The target was a DUF4878 domain-containing protein from the FCB group, possibly a single domain of it.

Target sequence: MRSPVALRGRLAVPAVILALLAGCGGSDGASGAVKEFAEAMSDSSYQQAWDLLTPESQDWFDSTATVLHRFGWTESEQAVTELMGGMTEEEFLSLTGRDIFTRMVGDAEDVHNLSTSIRSVSYPDSLVGVVVVRTEDGPQEIIVRKIGGEWRIDLTSLIPPVRGG

Starting nanobody, numbered sequentially along the chain: QVQLVESGGGLVQAGGSLRLSCAASGFNPRVSVVHWYRQAPGKEREWVAAILPFFGVTHYADSVKGRFTISRDNAKNTVYLQMNSLKPEDTAVYYCNVEAFINARTVIFYWGQGTQVTVSS

The two are predicted to dock like this:
Amino acid sequence: MRSPVALRGRLAVPAVILALLAGCGGSDGASGAVKEFAEAMSDSSYQQAWDLLTPESQDWFDSTATVLHRFGWTESEQAVTELMGGMTEEEFLSLTGRDIFTRMVGDAEDVHNLSTSIRSVSYPDSLVGVVVVRTEDGPQEIIVRKIGGEWRIDLTSLIPPVRGG
Amino acid sequence: QVQLVESGGGLVQAGGSLRLSCAASGFNPRVSVVHWYRQAPGKEREWVAAILPFFGVTHYADSVKGRFTISRDNAKNTVYLQMNSLKPEDTAVYYCNVEAFINARTVIFYWGQGTQVTVSS
């Protein structure tokens, strides 16, 4: 039974138009990538989910790990704990971009429900899909990019804003 | 072409405050670390502070901890250095340095021209 607060009172009037466009997009397209990603996350198949990310998204996480390691455990411990939960120094020293992705994205409730939360798909051009999903905070856009014939999730637009230093 | 412009330097009495700015243009890195460095006359350039690309993670040299605060405004593509409780030893040219990641293994560094900070006793 759903809470009345979960309803934003918005109907997706463009859904008819988007359905017509999605019929031209082939079998799975951008929404298929989002569904595969959600299934991989639900199965705790984090390598599979990671492989569905754009190279730019992967580089963001890998570069973050590189920077954290360069500053070291003593300087990074407080920020890492606040952002990714507690870890040991041993875990920190072996931290990878995929580990950061897993800790920040893997336990998000909205990620596990993505395949059932898709409200619409649109294609502003042949290489970009916009998948709108329903979340507890309202609709969110997931950018999906076609790279080398594969649709991949672009997480760079979903990275939280920088908190004050 | 990337340009970094520092501003906000000047002459200030000991115990005073200044806020330096580093504004970037022609620059849209997906991941960057922004540093402040300083160089006093006759001394080697020394690292002061850094702000990492996500979550506002910051680091400081021991000589400035508790007095200086680095922050970033991504909307303005600008990084700030708030300098409080200034000492004559803080007198230096302050440089903004951007460490831009092309990918996880490739980094390009960009430097600003510097801004002079003079702390009188």
């Amino acid at each position: 039974m759903r809470s009345p607060v979960a309803l934003r009172g918005r109907l997706a009037v463009p859904a008819v138009i988007l359905a017509l466009l999605a019929g031209c997009g082939g079998s799975d397209g951008a929404s298929g990538a989002v569904k595969e990603f959600a299934e991989a996350m639900s199965d705790s198949s984090y390598q599979q989910a990671w492989d569905l990310l754009t190279p730019e998204s992967q580089d963001w996480f890998d570069s973050t790990a590189t920077v954290l390691h360069r500053f070291g455990w003593t300087e990074s411990e407080q920020a890492v704990t606040e952002l990714m939960g507690g870890m040991t120094e041993e875990e920190f020293l072996s931290l990878t971009g995929r580990d950061i992705f897993t800790r920040m994205v893997g336990d998000a409730e909205d990620v596990h429900n993505l395949s059932t939360s898709i409200r619409s798909v649109s294609y502003p051009d042949s290489l970009v899909g916009v998948v709108v999903v329903r979340t507890e905070d309202g609709p969110q856009e997931i950018i999906v990019r076609k790279i080398g014939g594969e649709w991949r999730i672009d997480l760079t637009s979903l990275i939280p804003p920088v908190r004050g230093g | 072409q990337v340009q970094l412009v520092e501003s906000g330097g000047g002459l200030v009495q000991a115990g005073g405050s200044l806020r330096l700015s580093c504004a970037a243009s022609g620059f849209n890195p997906r991941v960057s670390v922004v540093h402040w460095y300083r160089q006093a006359p006759g001394k080697e350039r020394e690292w002061v502070a850094a702000i990492l690309p996500f979550f506002g993670v910051t680091h400081y040299a021991d000589s400035v901890k508790g007095r200086f605060t680095i922050s970033r405004d991504n909307a303005k593509n600008t990084v700030y250095l708030q300098m409080n409780s200034l000492k004559p030893e803080d007198t230096a040219v302050y440089y903004c340095n951007v460490e831009a990641f092309i990918n996880a293994r490739t980094v390009i560094f960009y430097w600003g021209q510097g801004t002079q900070v003079t702390v009188s006793s």

All structures and binding effects described here are model predictions, and experiments might show otherwise.

The first step introduced Pro53Asp/Phe55Ser into the nanobody's CDR2. Pro53 had no steady contact, while Phe55 packed against the target's Trp60, Leu83 and Met104. The variant ranked level with the starting design, which remained the incumbent. Ser55 only grazed the target's Ala79 and Leu83, and Asp53 its Val162 and Arg163. In a shifted pose, binder Val33 and Val57 replaced Trp47 and Ala50 against target Phe71, which may have offset the loss of the ring.

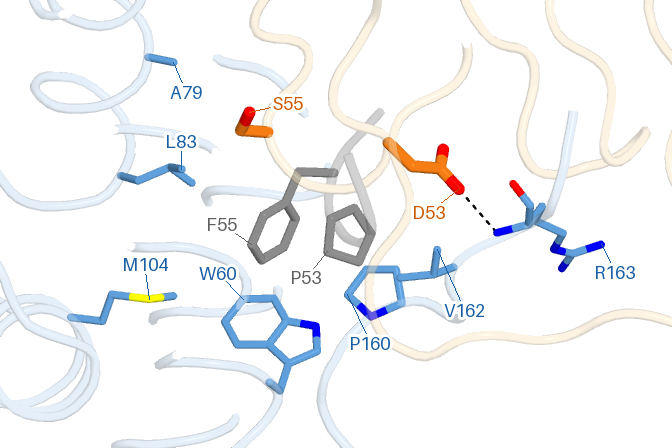
Pro53Asp/Phe55Ser, with old side chains in gray, new ones in orange and target residues, including Trp60, Ala79, Leu83 and Arg163, in blue. In every panel, a dashed line is a polar contact in that particular model; the text follows the consensus of the predictions, so the two can differ.

The next step, Val31Leu/Leu52Phe, enlarged two hydrophobic residues: Val31 in CDR1, which lay against target Trp60, and Leu52 in CDR2, which lay against target Val67. Predicted binding was weaker, and the pair was dropped. The variant could not be placed reliably, so crowding was only a possible explanation.

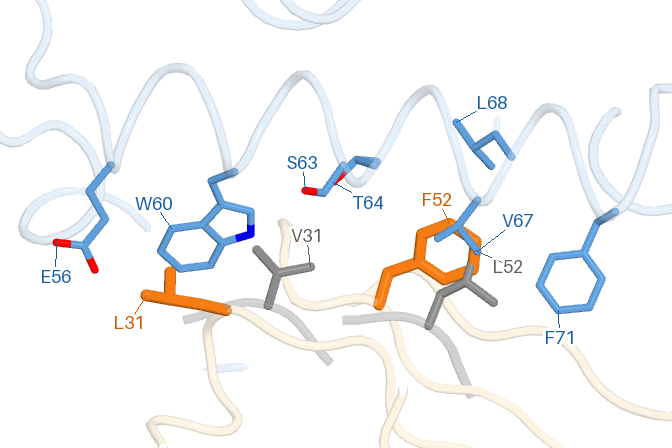
Val31Leu/Leu52Phe near the target's Trp60, Thr64, Val67 and Phe71.

In CDR3, Glu99Asp/Phe101Gln altered a glutamate that formed a salt bridge with target Arg70 and a ring that rested on target Ser63 and Val67. This design scored below the incumbent and had no dependable pose. The shorter acid may have reached Arg70 poorly, or glutamine may have been too polar to cover Val67.

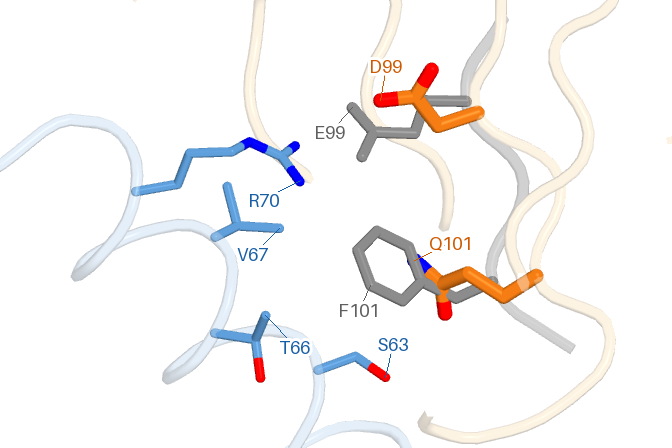
Glu99Asp/Phe101Gln laid onto the earlier pose, beside target Ser63, Val67 and Arg70.

Phe55Trp/Gly56Ala added bulk to CDR2, where Phe55 met the target's Trp60, Leu83 and Met104 and Gly56 brushed its Val162. Predicted binding was essentially unchanged, and the incumbent stayed. The modelled placement was too uncertain to explain why.

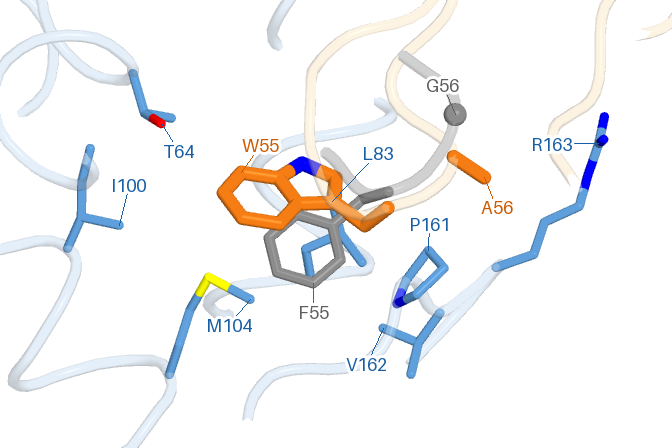
Phe55Trp/Gly56Ala near the target's Thr64, Leu83, Met104 and Val162.

Glu99Trp/Phe101Ser replaced the binder's partner for target Arg70 and its ring over target Ser63 and Val67. The variant underperformed in silico, with no trustworthy pose. Tryptophan cannot form a salt bridge and serine buries little surface, so either change could have been responsible.

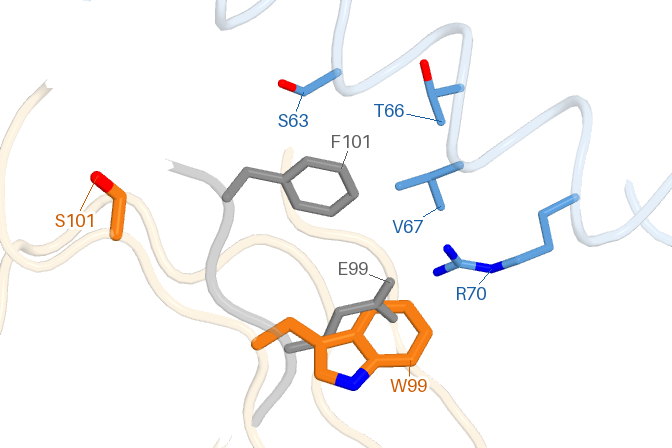
Glu99Trp/Phe101Ser laid onto the earlier pose, beside target Ser63, Val67 and Arg70.

Arg30Gln/Phe54Tyr changed a CDR1 arginine paired with target Glu56 and a CDR2 ring packed on target Trp60. It ranked alongside the incumbent and was not kept. The binder shifted, bringing Gln30 against target Ile159 and Tyr54 against target Trp60, Phe61 and Ile159. This packing may have compensated for the missing salt bridge.

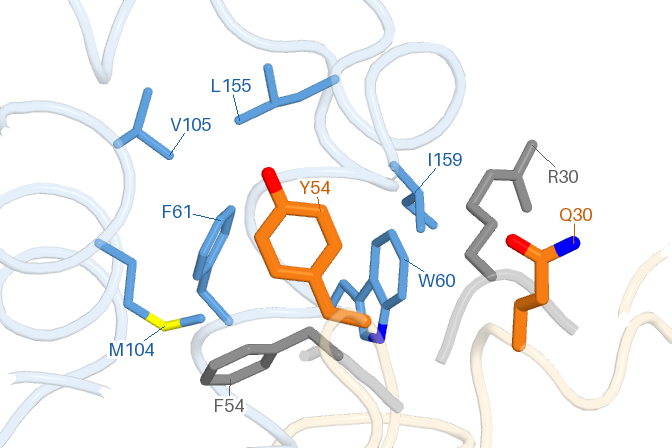
Arg30Gln/Phe54Tyr with the old binder laid onto the new pose, near target Trp60, Phe61 and Ile159.

Ile102Leu/Ala104Pro fell in CDR3, where Ile102 made no lasting contact and Ala104 skimmed the target's Asp59, Asp62 and Ser63. Predicted binding was about the same, leaving the incumbent in place. Leu102 also stayed clear of the target. In a shifted pose, Pro104 packed on target Asp59 while binder Arg30 lost its salt bridge to target Glu56, perhaps an even trade.

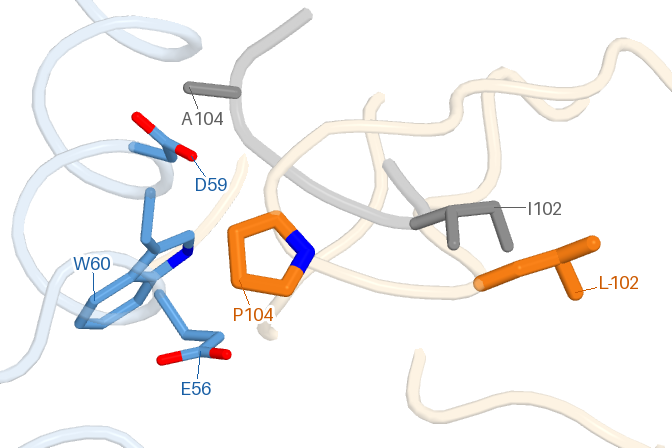
Ile102Leu/Ala104Pro with the old binder laid onto the new pose, near target Glu56, Asp59 and Trp60.

Leu52Phe/Phe54Glu changed the CDR2 residues lying against target Val67 and Trp60, respectively. Predicted binding was far stronger, and this design became the incumbent. Phe52 spread across the target's Thr64, Val67, Leu68 and Phe71, while Glu54 still packed on Trp60. As the pose shifted, binder Phe55 gained target Leu68 and Ala79, and binder Val33 gained target Phe71. Binder Trp47 left Phe71, and binder His59 and Lys65 left target Glu75. The CDR2 rings appeared better seated on the hydrophobic helical surface, although neither change could be credited alone.

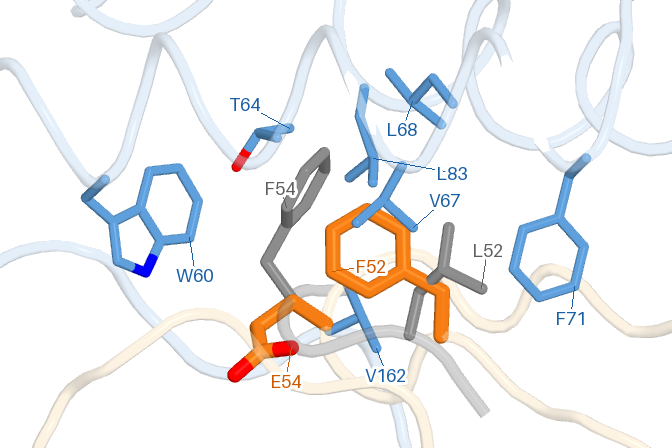
Leu52Phe/Phe54Glu against the target's Trp60, Thr64, Val67, Leu68 and Phe71.

Phe52Leu/Phe55Leu then replaced both rings. Phe52 covered the target's Thr64, Val67, Leu68 and Phe71, and Phe55 its Thr64, Leu68, Ala79, Leu83 and Met84. The variant ranked lower and was set aside. Leu52 retained only Val67, and Leu55 only Leu68 and Leu83, suggesting that two leucines filled this broad surface less completely.

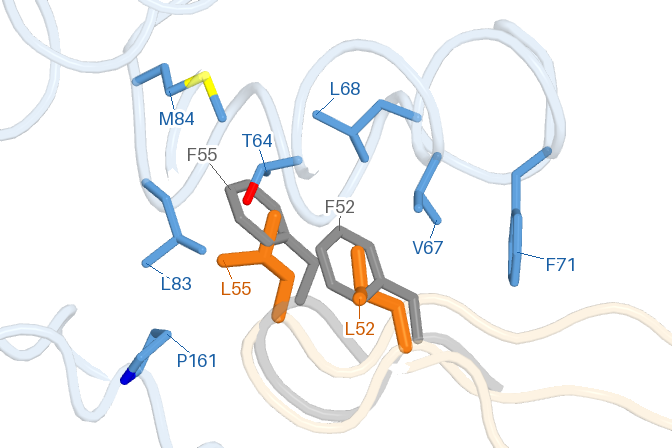
Phe52Leu/Phe55Leu beside the target's Val67, Leu68, Phe71, Leu83 and Met84.

Pro29Leu/Phe55Val combined a change at a CDR1 proline that lightly touched target Trp60 and Thr156 with another at the ring bridging target Leu68 and Leu83. It scored far below the incumbent, and no reliable pose emerged. Valine was plausibly too short to span the patch, though Leu29 may also have disturbed CDR1.

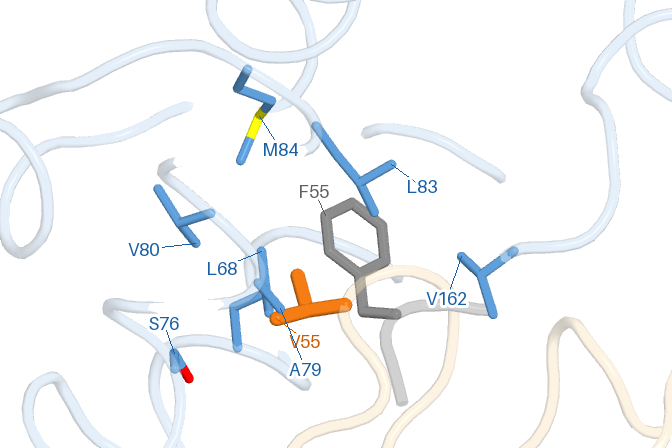
Phe55Val laid onto the earlier pose, near target Leu68, Ala79, Leu83 and Met84.

Phe52Leu/Glu54Ile replaced the ring over target Thr64, Val67, Leu68 and Phe71 and the acid beside target Trp60. These changes were predicted to weaken binding greatly. Leu52 held Val67 and Leu68, and Ile54 packed on target Trp60, Phe61 and Thr64. The pose moved, however, separating binder Val31, Val33 and Phe55 from target Ser63, Phe71 and Thr64, respectively. A hydrophobic residue at 54 may have drawn the loop into a poorer arrangement despite its added contacts.

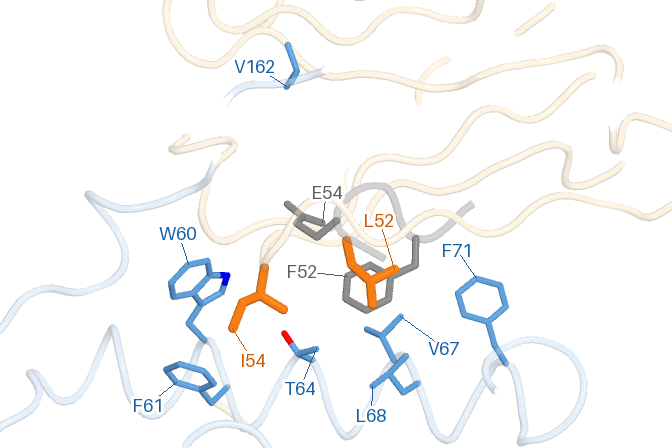
Phe52Leu/Glu54Ile beside the target's Trp60, Phe61, Thr64, Val67 and Leu68.

Pro29Asn/Ala104Pro involved CDR1 and CDR3. Pro29 had only slight contact with target Trp60 and Thr156, while Ala104 now packed on target Asp62 and made a backbone hydrogen bond to Ser63. The variant outperformed the incumbent in silico and replaced it. Asn29 formed a backbone hydrogen bond to Trp60, bonded to the backbone of Thr156 and packed on target Pro161. Pro104 lay against Asp62 and Ser63, and the binder's framework Asn74 reached target Arg163. Unlike proline, asparagine can donate hydrogen bonds, which may explain the gain, but a contribution from Pro104 could not be excluded.

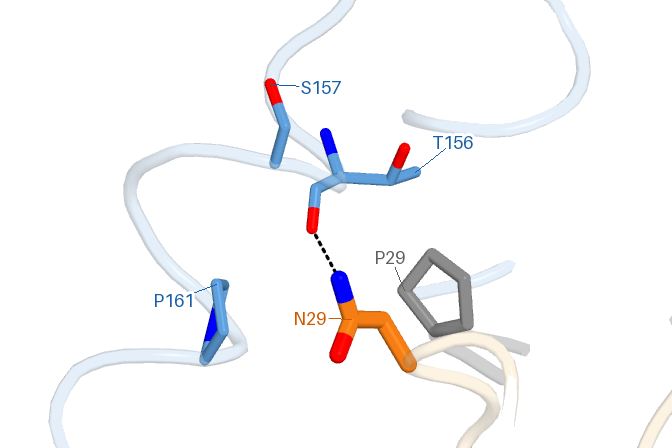
Pro29Asn beside the target's Thr156, Ser157 and Pro161.

Phe52Asp/Phe101His altered the ring spanning target Thr64, Val67, Leu68 and Phe71 and the one on target Ser63 and Val67. The design ranked far lower. His101 preserved the contacts at its position, whereas Asp52 kept only Val67 and Phe71. Burying a charge against these nonpolar residues was the likelier cost.

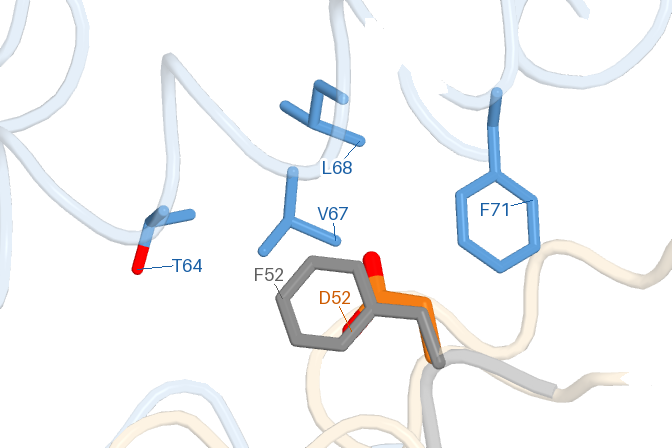
Phe52Asp beside the target's Thr64, Val67, Leu68 and Phe71.

Phe52Leu/Phe109Asn paired a change at that same CDR2 ring with one at a CDR3 residue lacking steady target contact. Predicted binding hardly differed, and the incumbent was retained. Asn109 likewise made no steady contact. Leu52 reached target Val67, Leu68 and Phe71, and binder Val31 picked up target Thr64, although Asn29 lost its bond to target Trp60. Leucine thus seemed adequate here, suggesting that the earlier losses with Phe52Leu owed much to the accompanying changes at 55 and 54.

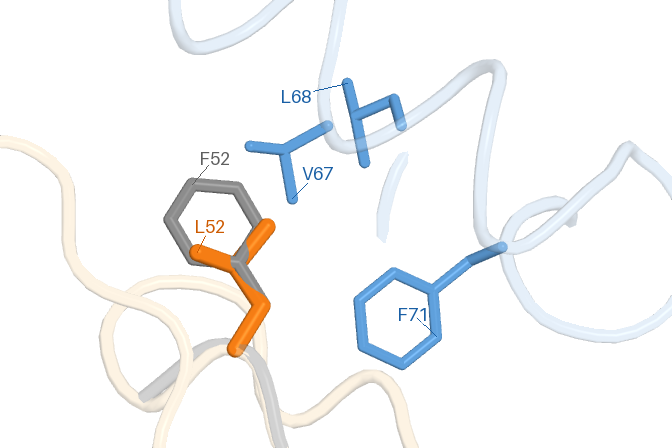
Phe52Leu with the old binder laid onto the new pose, near target Val67, Leu68 and Phe71.

Phe55Tyr/Glu99Val added a hydroxyl to the ring lying among target Leu68, Ala79, Leu83 and Met84, and removed the acid paired with target Arg70. Predicted binding was much weaker, and the pose was uncertain. A buried hydroxyl, the lost salt bridge or both could have accounted for this.

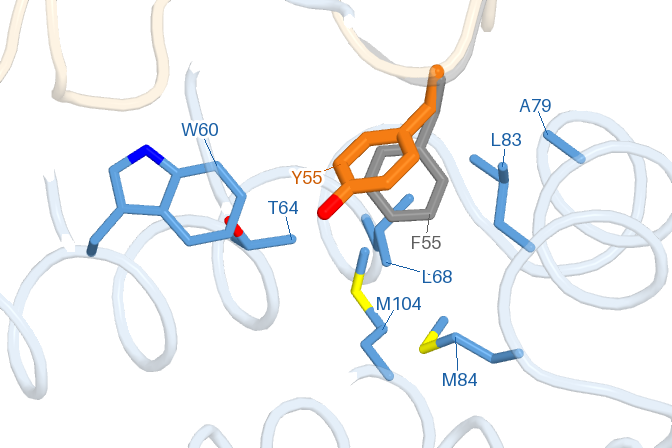
Phe55Tyr laid onto the earlier pose, near target Leu68, Ala79, Leu83 and Met84.

Phe52Asp/Val57Pro changed two CDR2 residues that shared target Phe71, with Val57 also touching target Glu75 and Ser76. The variant scored well below the incumbent by a large margin and could not be positioned with confidence. Aspartate again probably suited the nonpolar site poorly, and proline may have distorted the CDR2 backbone.

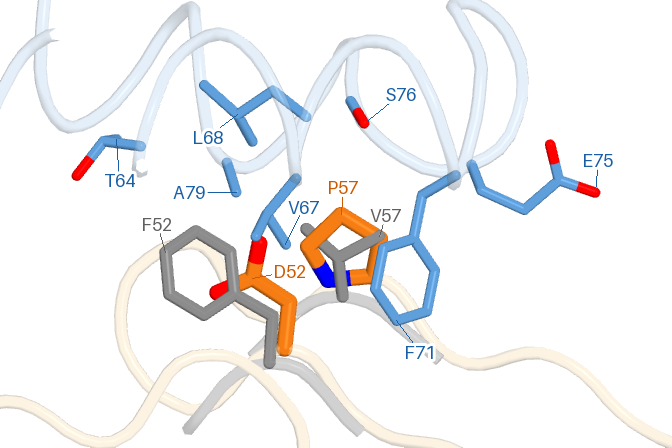
Phe52Asp/Val57Pro laid onto the earlier pose, near target Val67, Leu68, Phe71, Glu75 and Ser76.

Val31Met/Val57Tyr enlarged two valines, the first on target Trp60 and Ser63 and the second on target Phe71, Glu75 and Ser76. It greatly underperformed in silico. Met31 additionally reached target Val67, and Tyr57 packed on target Leu68, Phe71, Ser76 and Ala79, hydrogen bonding to the Ser76 backbone. Yet binder Val33 and Ala50 lost Phe71, and Asn29 lost its bond to Trp60. The larger side chains may have propped their neighbours away from the target.

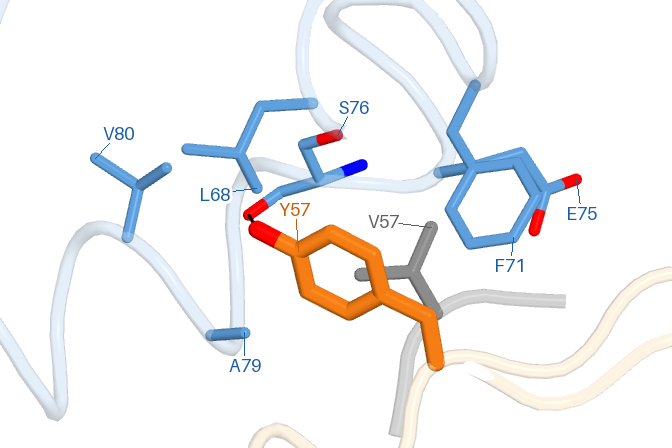
Val57Tyr beside the target's Leu68, Phe71, Ser76 and Ala79.

The best design overall therefore carried Pro29Asn/Leu52Phe/Phe54Glu/Ala104Pro. It ranked far higher than the starting nanobody, and its interface was predicted with confidence.

Final sequence: QVQLVESGGGLVQAGGSLRLSCAASGFNNRVSVVHWYRQAPGKEREWVAAIFPEFGVTHYADSVKGRFTISRDNAKNTVYLQMNSLKPEDTAVYYCNVEAFINPRTVIFYWGQGTQVTVSS

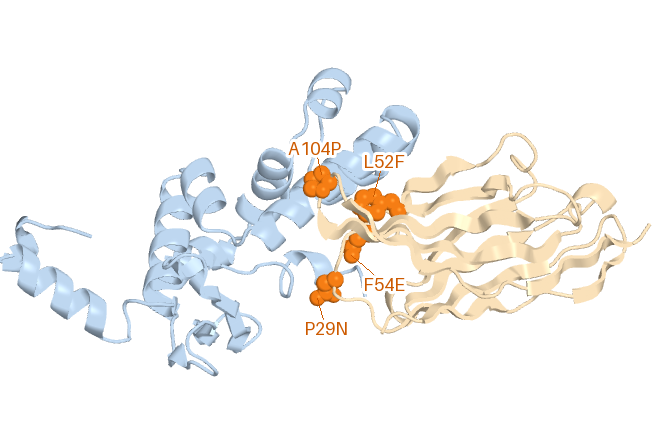
The whole final complex, with the target in pale blue, the binder in pale orange and side chains that differ from the start as orange spheres.

On this target, the predictions favored close hydrophobic coverage of the helical surface around Val67, Leu68, Phe71 and Leu83. CDR2 supplied much of it through phenylalanine at 52, where leucine could also serve, and phenylalanine at 55, which mattered more once the pose had shifted. Compact binder residues at 31, 33, 50 and 57 completed the fit. At the margins, the favored design placed Glu54 beside target Trp60, Asn29 against the target backbone at Thr156, and Pro104 against target Asp62 and Ser63. It also kept Glu99 paired with target Arg70 and Phe101 over target Ser63 and Val67.

The predictions disfavored variants with a charge at binder position 52, isoleucine at 54, leucine, valine or tyrosine at 55 in the later pose, added bulk at 31 and 57, proline at 57, or any replacement tried for Glu99. Because changes always came in pairs, these preferences remain inferences, but new contacts repeatedly failed to improve predicted binding when they came at the expense of existing ones.